How does a small protein hold on to a surface where bulky, oily side chains lie among polar groups? It has to cover the hydrocarbon closely without stranding any hydrogen-bonding group that it cuts off from water. That is the problem posed by this site on a PUA domain-containing protein from Actinomycetota, where a helix bearing leucine, tryptophan and phenylalanine lies beside a short strand and loop. The binder is an 84-residue helical minibinder. All structures here are models, so read every effect on binding as a prediction, not a measurement.

Target sequence: MPHNRNLSARKLWIAFAAQHSGSVVVDDGARTALIERNTSLLHAGIVEVHGDFVAGDTVEIKDMRDVVFARGMVSVDAVQASAAAGRHSSELPDGVVTELVHRDDLVILLNTK

Starting binder: SSEEEEEELEEIFEEFKKKIIKVIELIGGDPKVTKVLLDFADVFKEQVRSQGISPKEARKMEDEIGKEFLENPDEVLKLIKRLL

Predicted complex (target, then binder):
Amino acid sequence: MPHNRNLSARKLWIAFAAQHSGSVVVDDGARTALIERNTSLLHAGIVEVHGDFVAGDTVEIKDMRDVVFARGMVSVDAVQASAAAGRHSSELPDGVVTELVHRDDLVILLNTK
Amino acid sequence: SSEEEEEELEEIFEEFKKKIIKVIELIGGDPKVTKVLLDFADVFKEQVRSQGISPKEARKMEDEIGKEFLENPDEVLKLIKRLL
């Protein structure tokens, strides 16, 4: 039985309640995938990592123009995220998941300019 | 005491749910939107407890989120419809 009945409510928590502890900048392809195809944010799509966060923290997700368009809960800390940024799964250390932010832990904000 | 903290948290959760019910009344009609908002009141309670958020911080969150939702119900509705 799927428990995704709470998914929209969990995304409201991420959007409005969770404190954020930094940000990431994603490339244009990742931005398009996140907005149009409801994908997870992969390390390969990350251009920059800013701030200090731990796994489970919420970060702001920015486009190449530094505009926040999403928020999400990260799977790794900022050091691991910086080391993995821009790398495909074959380039990651063993045990590091390919997504920085799972699609179920990611919310697109309404004012995406 | 921890019993007093638990009583404070339960009061905060009840006040949050009351504000969520007022938001539902402002937005009106759609059973799916209503369910998301009621589930959000439950998610708030679950997250406050699982993250060990103090009653003081939980009350601040309840006040701030409640104010934002009550002042911007159309924006909340738009977001929920996008999430559905």

The binder initially meets the site with its second, third and fourth helices, which gather around the target's Leu12, Trp13 and Phe16. Every mutation is made in the binder, and each variant is built on and compared with the best design so far, called the reference.

The first variant changes Gln51 to Met in helix 2 and Lys78 to Arg in helix 4. The original residues only graze the target's Trp13 and Leu110, respectively. This variant is predicted to bind about as tightly as the reference and is not kept. Both replacements remain just as marginal, so their altered chemistry probably has little to act on.

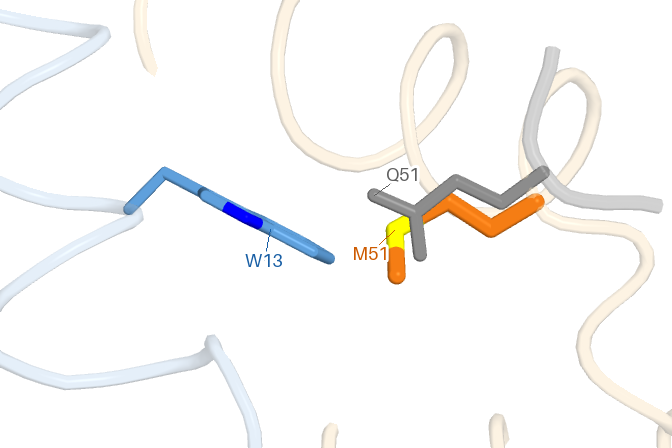
Gln51 to Met beside target Trp13, with the old side chain gray, the new one orange and target residues blue. The close-ups each come from a single predicted structure, whose polar contacts are dashed; only those that persist from model to model count as bonds in the text.

Next, Lys78 to Ile puts a branched hydrocarbon in place of the lysine that skims target Leu110. The mutation leaves the predicted hold as it was, and Lys78 stays. Ile78 does settle against Leu110, as does the binder's Arg82. An added hydrophobic contact, then, need not bring a gain, perhaps because this one lies at the rim.

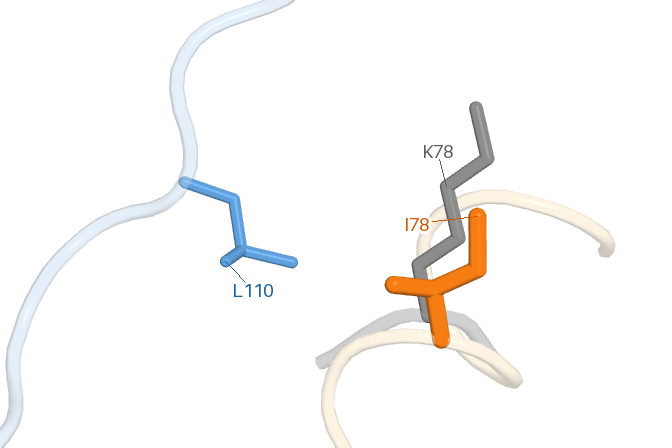
Lys78 to Ile, shown with target Leu110.

Glu75 to Ala trims another helix 4 residue that only brushes target Leu110. The prediction is that binding is unchanged, and the reference stands. Ala75 has no lasting contact with the target, which suggests that the glutamate contributes little.

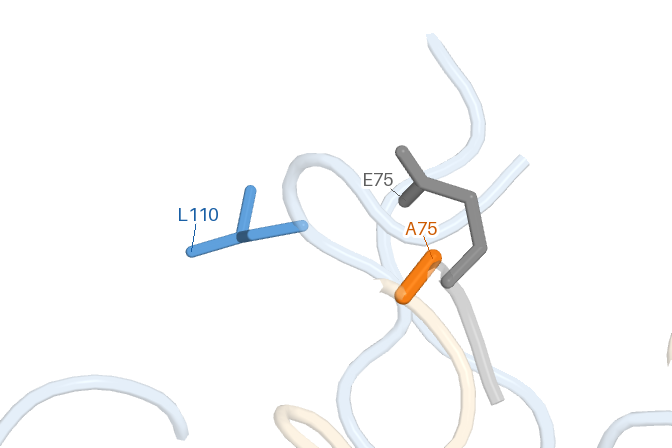
Glu75 to Ala near target Leu110.

Gln51 to Met now appears alone, again replacing a glutamine at the fringe of target Trp13. It is a neutral change for predicted binding and is set aside. Methionine can pack well on an aromatic ring, but here it scarcely reaches the indole.

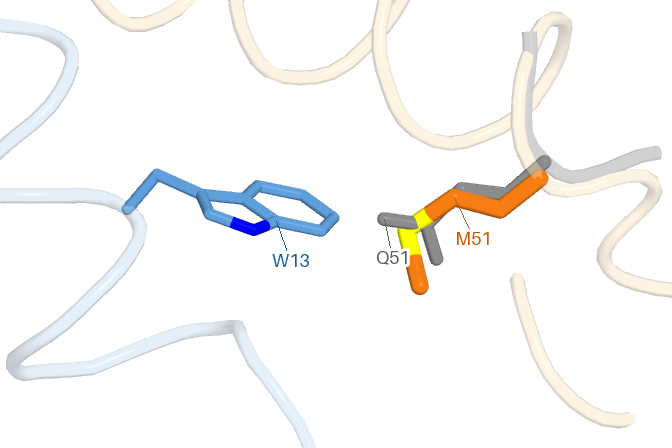
Gln51 to Met and the target's Trp13.

The following variant combines Leu37 to Pro and Val48 to Ala in helix 2 with Glu75 to Phe. The old residues lightly touch target Leu12, Trp13 and Leu110, in that order. The modeled complex is looser than with the reference, so none is adopted. Phe75 reaches target Phe16, but Pro37 and Ala48 make no steady contact, and the binder's Ile80 loses target Leu12. Proline lacks the amide hydrogen that a helix uses for bonding, making it a plausible culprit, though its effect is not isolated.

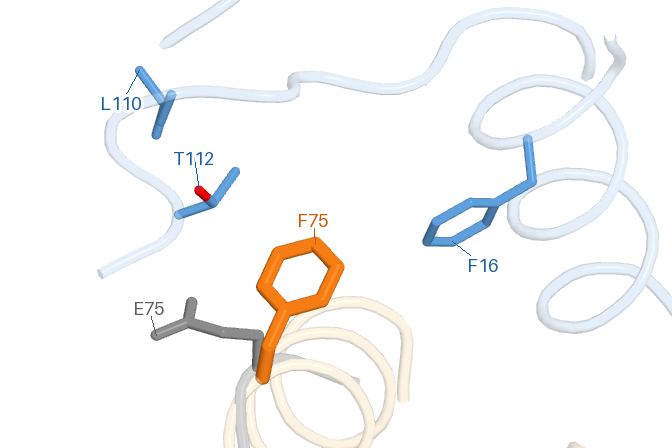
Glu75 to Phe with target Phe16, Leu110 and Thr112.

The binder is next altered by Phe40 to Leu and Leu83 to Lys. Phe40, in helix 2, rests on target Leu12 and Trp13. Leu83, in helix 4, lies against target Lys11 and Leu12 while its backbone hydrogen-bonds to Ser8. The predicted grip is greatly loosened, and the pair is rejected. No reliable bound arrangement emerges, so the new contacts are unknown. A lysine at 83 would bring positive charge close to both the oily Leu12 and the like-charged Lys11, which may explain the loss.

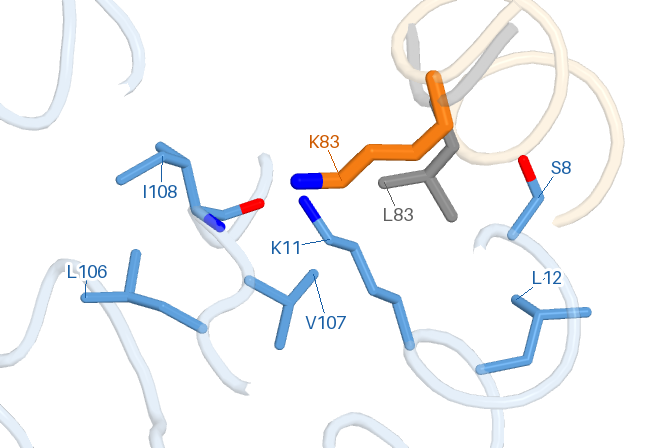
Leu83 to Lys overlaid on the reference pose, with target residues including Ser8, Lys11 and Leu12.

Phe40 to Leu returns with Glu68 to Ala, which shortens a helix 3 side chain lying on target Phe16. This variant is predicted to bind about as tightly as the reference, which is retained. Leu40 keeps the phenylalanine's contacts with target Leu12 and Trp13, Ala68 only grazes Phe16, and the binder's Phe69 picks up Leu12. Since leucine is tolerated here, Lys83 becomes the likelier cause of the previous loss.

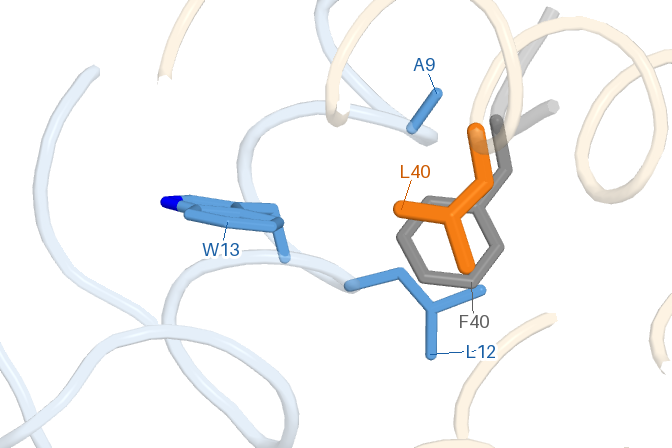
Phe40 to Leu among target Ala9, Leu12 and Trp13.

Phe40 to Trp, on its own, enlarges the ring that sits on target Leu12 and Trp13. It leaves the predicted hold far looser and is discarded. The model cannot place this binder with confidence. The likely reason is size: a space that accepts phenylalanine or leucine may have no room for a fused ring system.

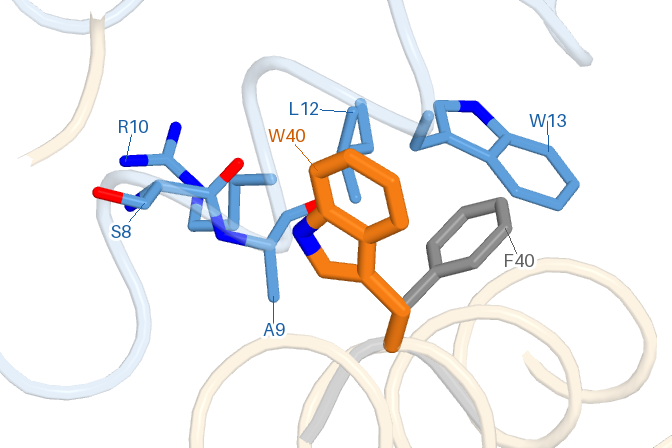
Phe40 to Trp superimposed on the reference pose, with target Ser8, Ala9, Arg10, Leu12 and Trp13.

Phe40 to Asn makes the same position small and polar, while Lys78 to Gly removes the side chain that skims target Leu110. The expectation is that binding weakens sharply, so neither is kept. Asn40 hydrogen-bonds to the backbone of target Ala9 and still touches Leu12, but no longer covers Trp13, and Gly78 has no steady contact. The binder shifts: its Met61 leaves Trp13, its Leu79 leaves Leu12, and its Phe69 gains Leu12. A hydrogen bond is probably poor payment for lost central packing, although glycine may also destabilize helix 4.

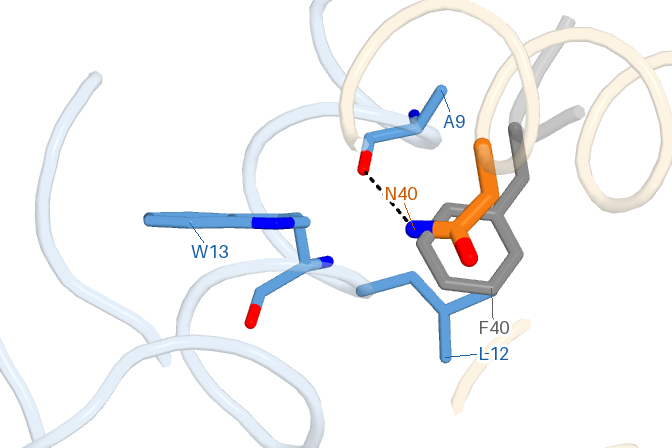
Phe40 to Asn with target Ala9, Leu12 and Trp13.

Gln47 to Asp, Ile80 to Leu and Leu83 to Phe come together. Gln47, in helix 2, lies on target Trp13, Ile80 in helix 4 meets Leu12, and Leu83 sits by Ser8, Lys11 and Leu12. Together they are a severe setback for predicted binding and are dropped. With no trustworthy pose, explanations are tentative. Aspartate puts a short, charged group beside the indole, and the other substitutions may spoil the fit around Leu12.

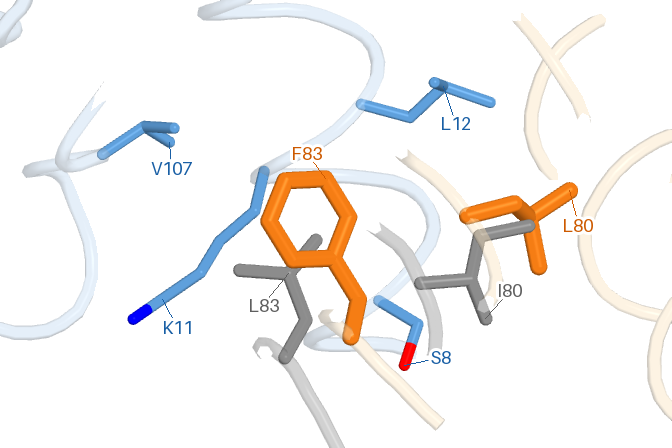
Leu83 to Phe and Ile80 to Leu, with target Ser8, Lys11, Leu12 and Val107.

Lys35 to Glu in helix 2 and Asp63 to Lys in helix 3 reverse charges on residues with no regular target contact. The modeled complex is no different in strength, so the reference stays. Glu35 just reaches target Arg5, and Lys63 remains out of contact. Opposite charges that meet so loosely, presumably in water, seem to offer little.

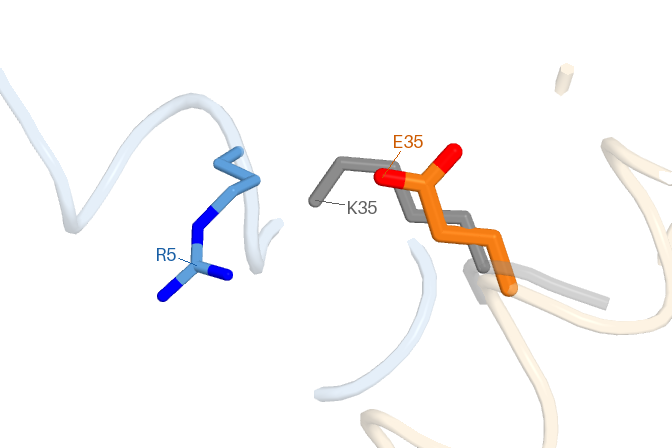
Lys35 to Glu near target Arg5.

The binder is now altered by Glu68 to Tyr and Leu79 to Gln. Glu68 rests on target Phe16, and Leu79, in helix 4, touches Leu12, Phe16 and Leu110. The predicted grip is tightened, and this variant becomes the reference. Tyr68 offers Phe16 an aromatic partner. Gln79 keeps Phe16 and Leu110 and hydrogen-bonds to the backbone of target Ile108 and Leu110, while the binder's Phe69 takes up the Leu12 contact that position 79 gives up. Glutamine plausibly suits this boundary because its carbon chain can pack while its amide satisfies backbone groups, as leucine cannot. Either mutation, or both, may supply the gain.

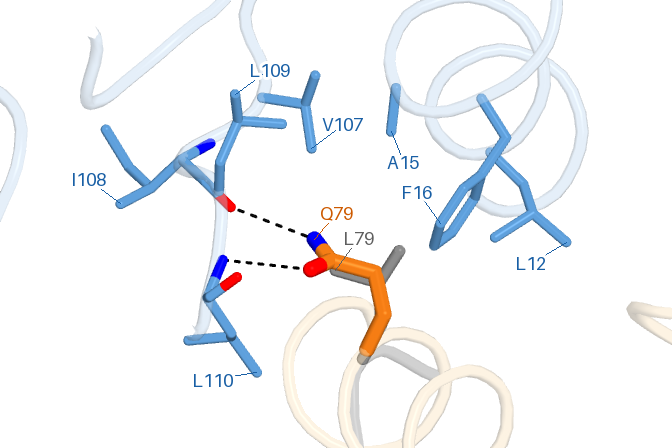
Leu79 to Gln with target residues including Leu12, Phe16, Ile108 and Leu110.

Ile65 to Val removes one carbon from a helix 3 residue resting on target Ala17. This variant is predicted to bind more tightly than the reference and replaces it. Val65 still meets Ala17, and the binder's Phe69 loses target Leu12. These contacts do not explain the gain, though a smaller side chain might let the helix sit more comfortably.

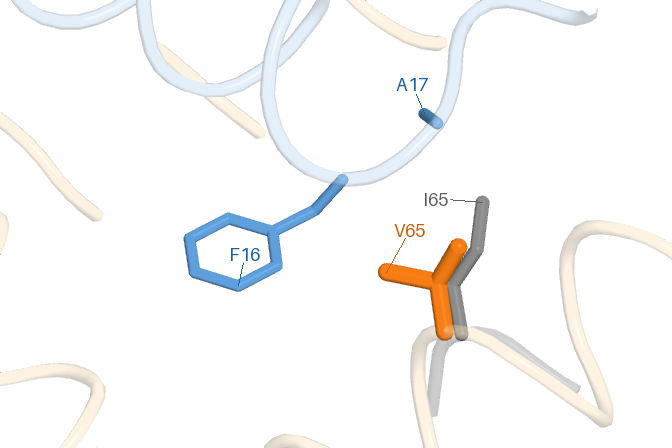
Ile65 to Val beside target Phe16 and Ala17.

Asp39 to Glu, Glu64 to Arg and Arg82 to His span helices 2, 3 and 4. Asp39 touches target Asn6, Glu64 has no steady partner, and Arg82 now lies on target Ile108 and Leu110. The mutations leave the predicted hold tighter, and all are carried forward. Glu39 keeps Asn6, His82 keeps only Leu110, and Arg64 hydrogen-bonds to the backbone of target Phe16 and Ala17. Carbonyls near the end of a helix often lack partners, and arginine is a long-reaching donor. That is an attractive explanation, but the credit belongs to the group.

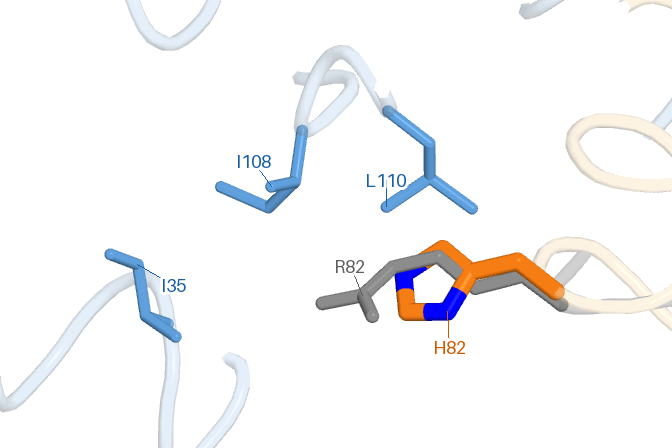
Arg82 to His with target Ile35, Ile108 and Leu110.

Phe40 to Met is paired with Arg64 to Glu, replacing the ring on target Leu12 and Trp13 and the donor to the backbone of Phe16 and Ala17. The prediction is that binding weakens, so the reference is kept. Met40 preserves the contacts with Leu12 and Trp13, and the binder's Phe69 regains Leu12, but Glu64 loses touch with the target. A carboxylate cannot donate hydrogen bonds to carbonyls, so the result fits a useful role for Arg64, though the flexible methionine could share the blame.

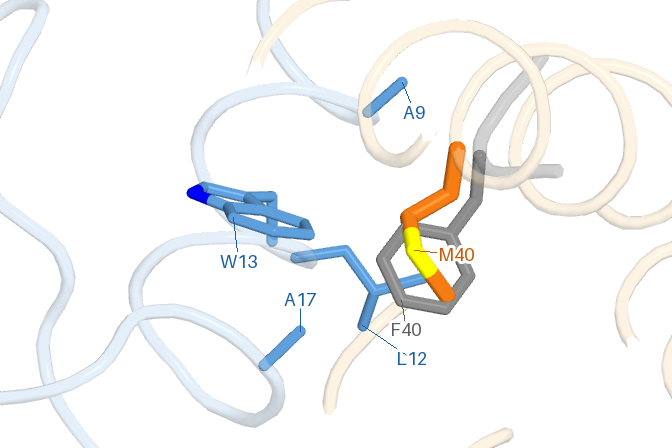
Phe40 to Met among target Ala9, Leu12, Trp13 and Ala17.

Another variant brings Leu37 to Ser, Glu57 to Asp and Phe69 to Tyr. Leu37 has no steady target contact in this reference, while in helix 3 Glu57 brushes target Gln19 and Phe69 lies on Phe16. The combination is a large setback for predicted binding and is not adopted. Ser37 and Asp57 make no lasting contact, Tyr69 stays on Phe16, and the binder's Phe44 and Val65 gain target Ala17 and Phe16, respectively. The contacts do not account for the loss. Burying a hydroxyl at 69 or weakening the binder's own packing at 37 are possibilities.

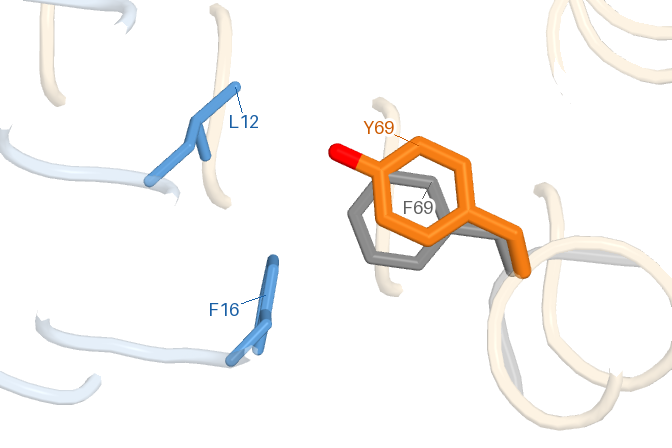
Phe69 to Tyr with target Leu12 and Phe16.

The best design overall is therefore the variant carrying Asp39 to Glu, Glu64 to Arg, Ile65 to Val, Glu68 to Tyr, Leu79 to Gln and Arg82 to His. It is predicted to bind far more tightly than the starting binder, with a confidently modeled interface.

Final binder: SSEEEEEELEEIFEEFKKKIIKVIELIGGDPKVTKVLLEFADVFKEQVRSQGISPKEARKMEDRVGKYFLENPDEVLKQIKHLL

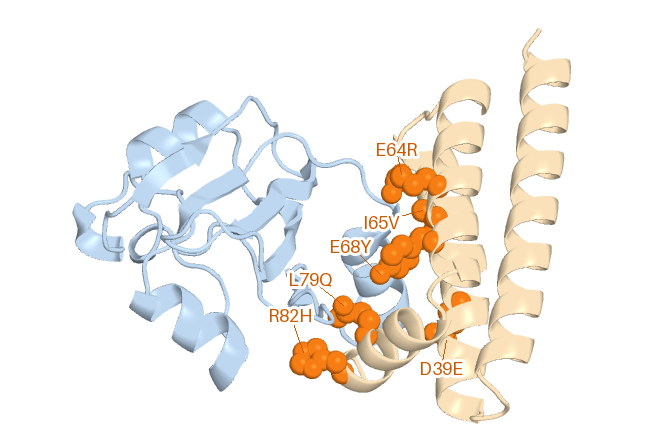
The whole final complex, with the target pale blue, the binder pale orange and side chains that differ from the start as orange spheres.

For this target, the predictions favor a closely fitted hydrophobic center. Binder Val36, Phe40, Ile80 and Leu83 surround target Leu12, while Phe40, Val43, Phe44, Gln47 and Met61 cover Trp13. Position 40 does best with a medium-sized hydrophobe, phenylalanine or leucine. Aromatic Tyr68 and Phe69 meet target Phe16, and valine is preferred to isoleucine at 65, against Ala17. Around this center, the favored designs supply hydrogen bonds to the target's backbone, from Gln79 to Ile108 and Leu110 and from Arg64 to Phe16 and Ala17.

The predictions argue against tryptophan at 40. Less certainly, because these mutations come with others, they disfavor asparagine at 40, lysine or phenylalanine at 83, aspartate at 47, glutamate in place of Arg64, tyrosine at 69, and proline or serine at 37. They show little to gain from extra hydrocarbon at 51 or 78, or from charge reversals at the periphery.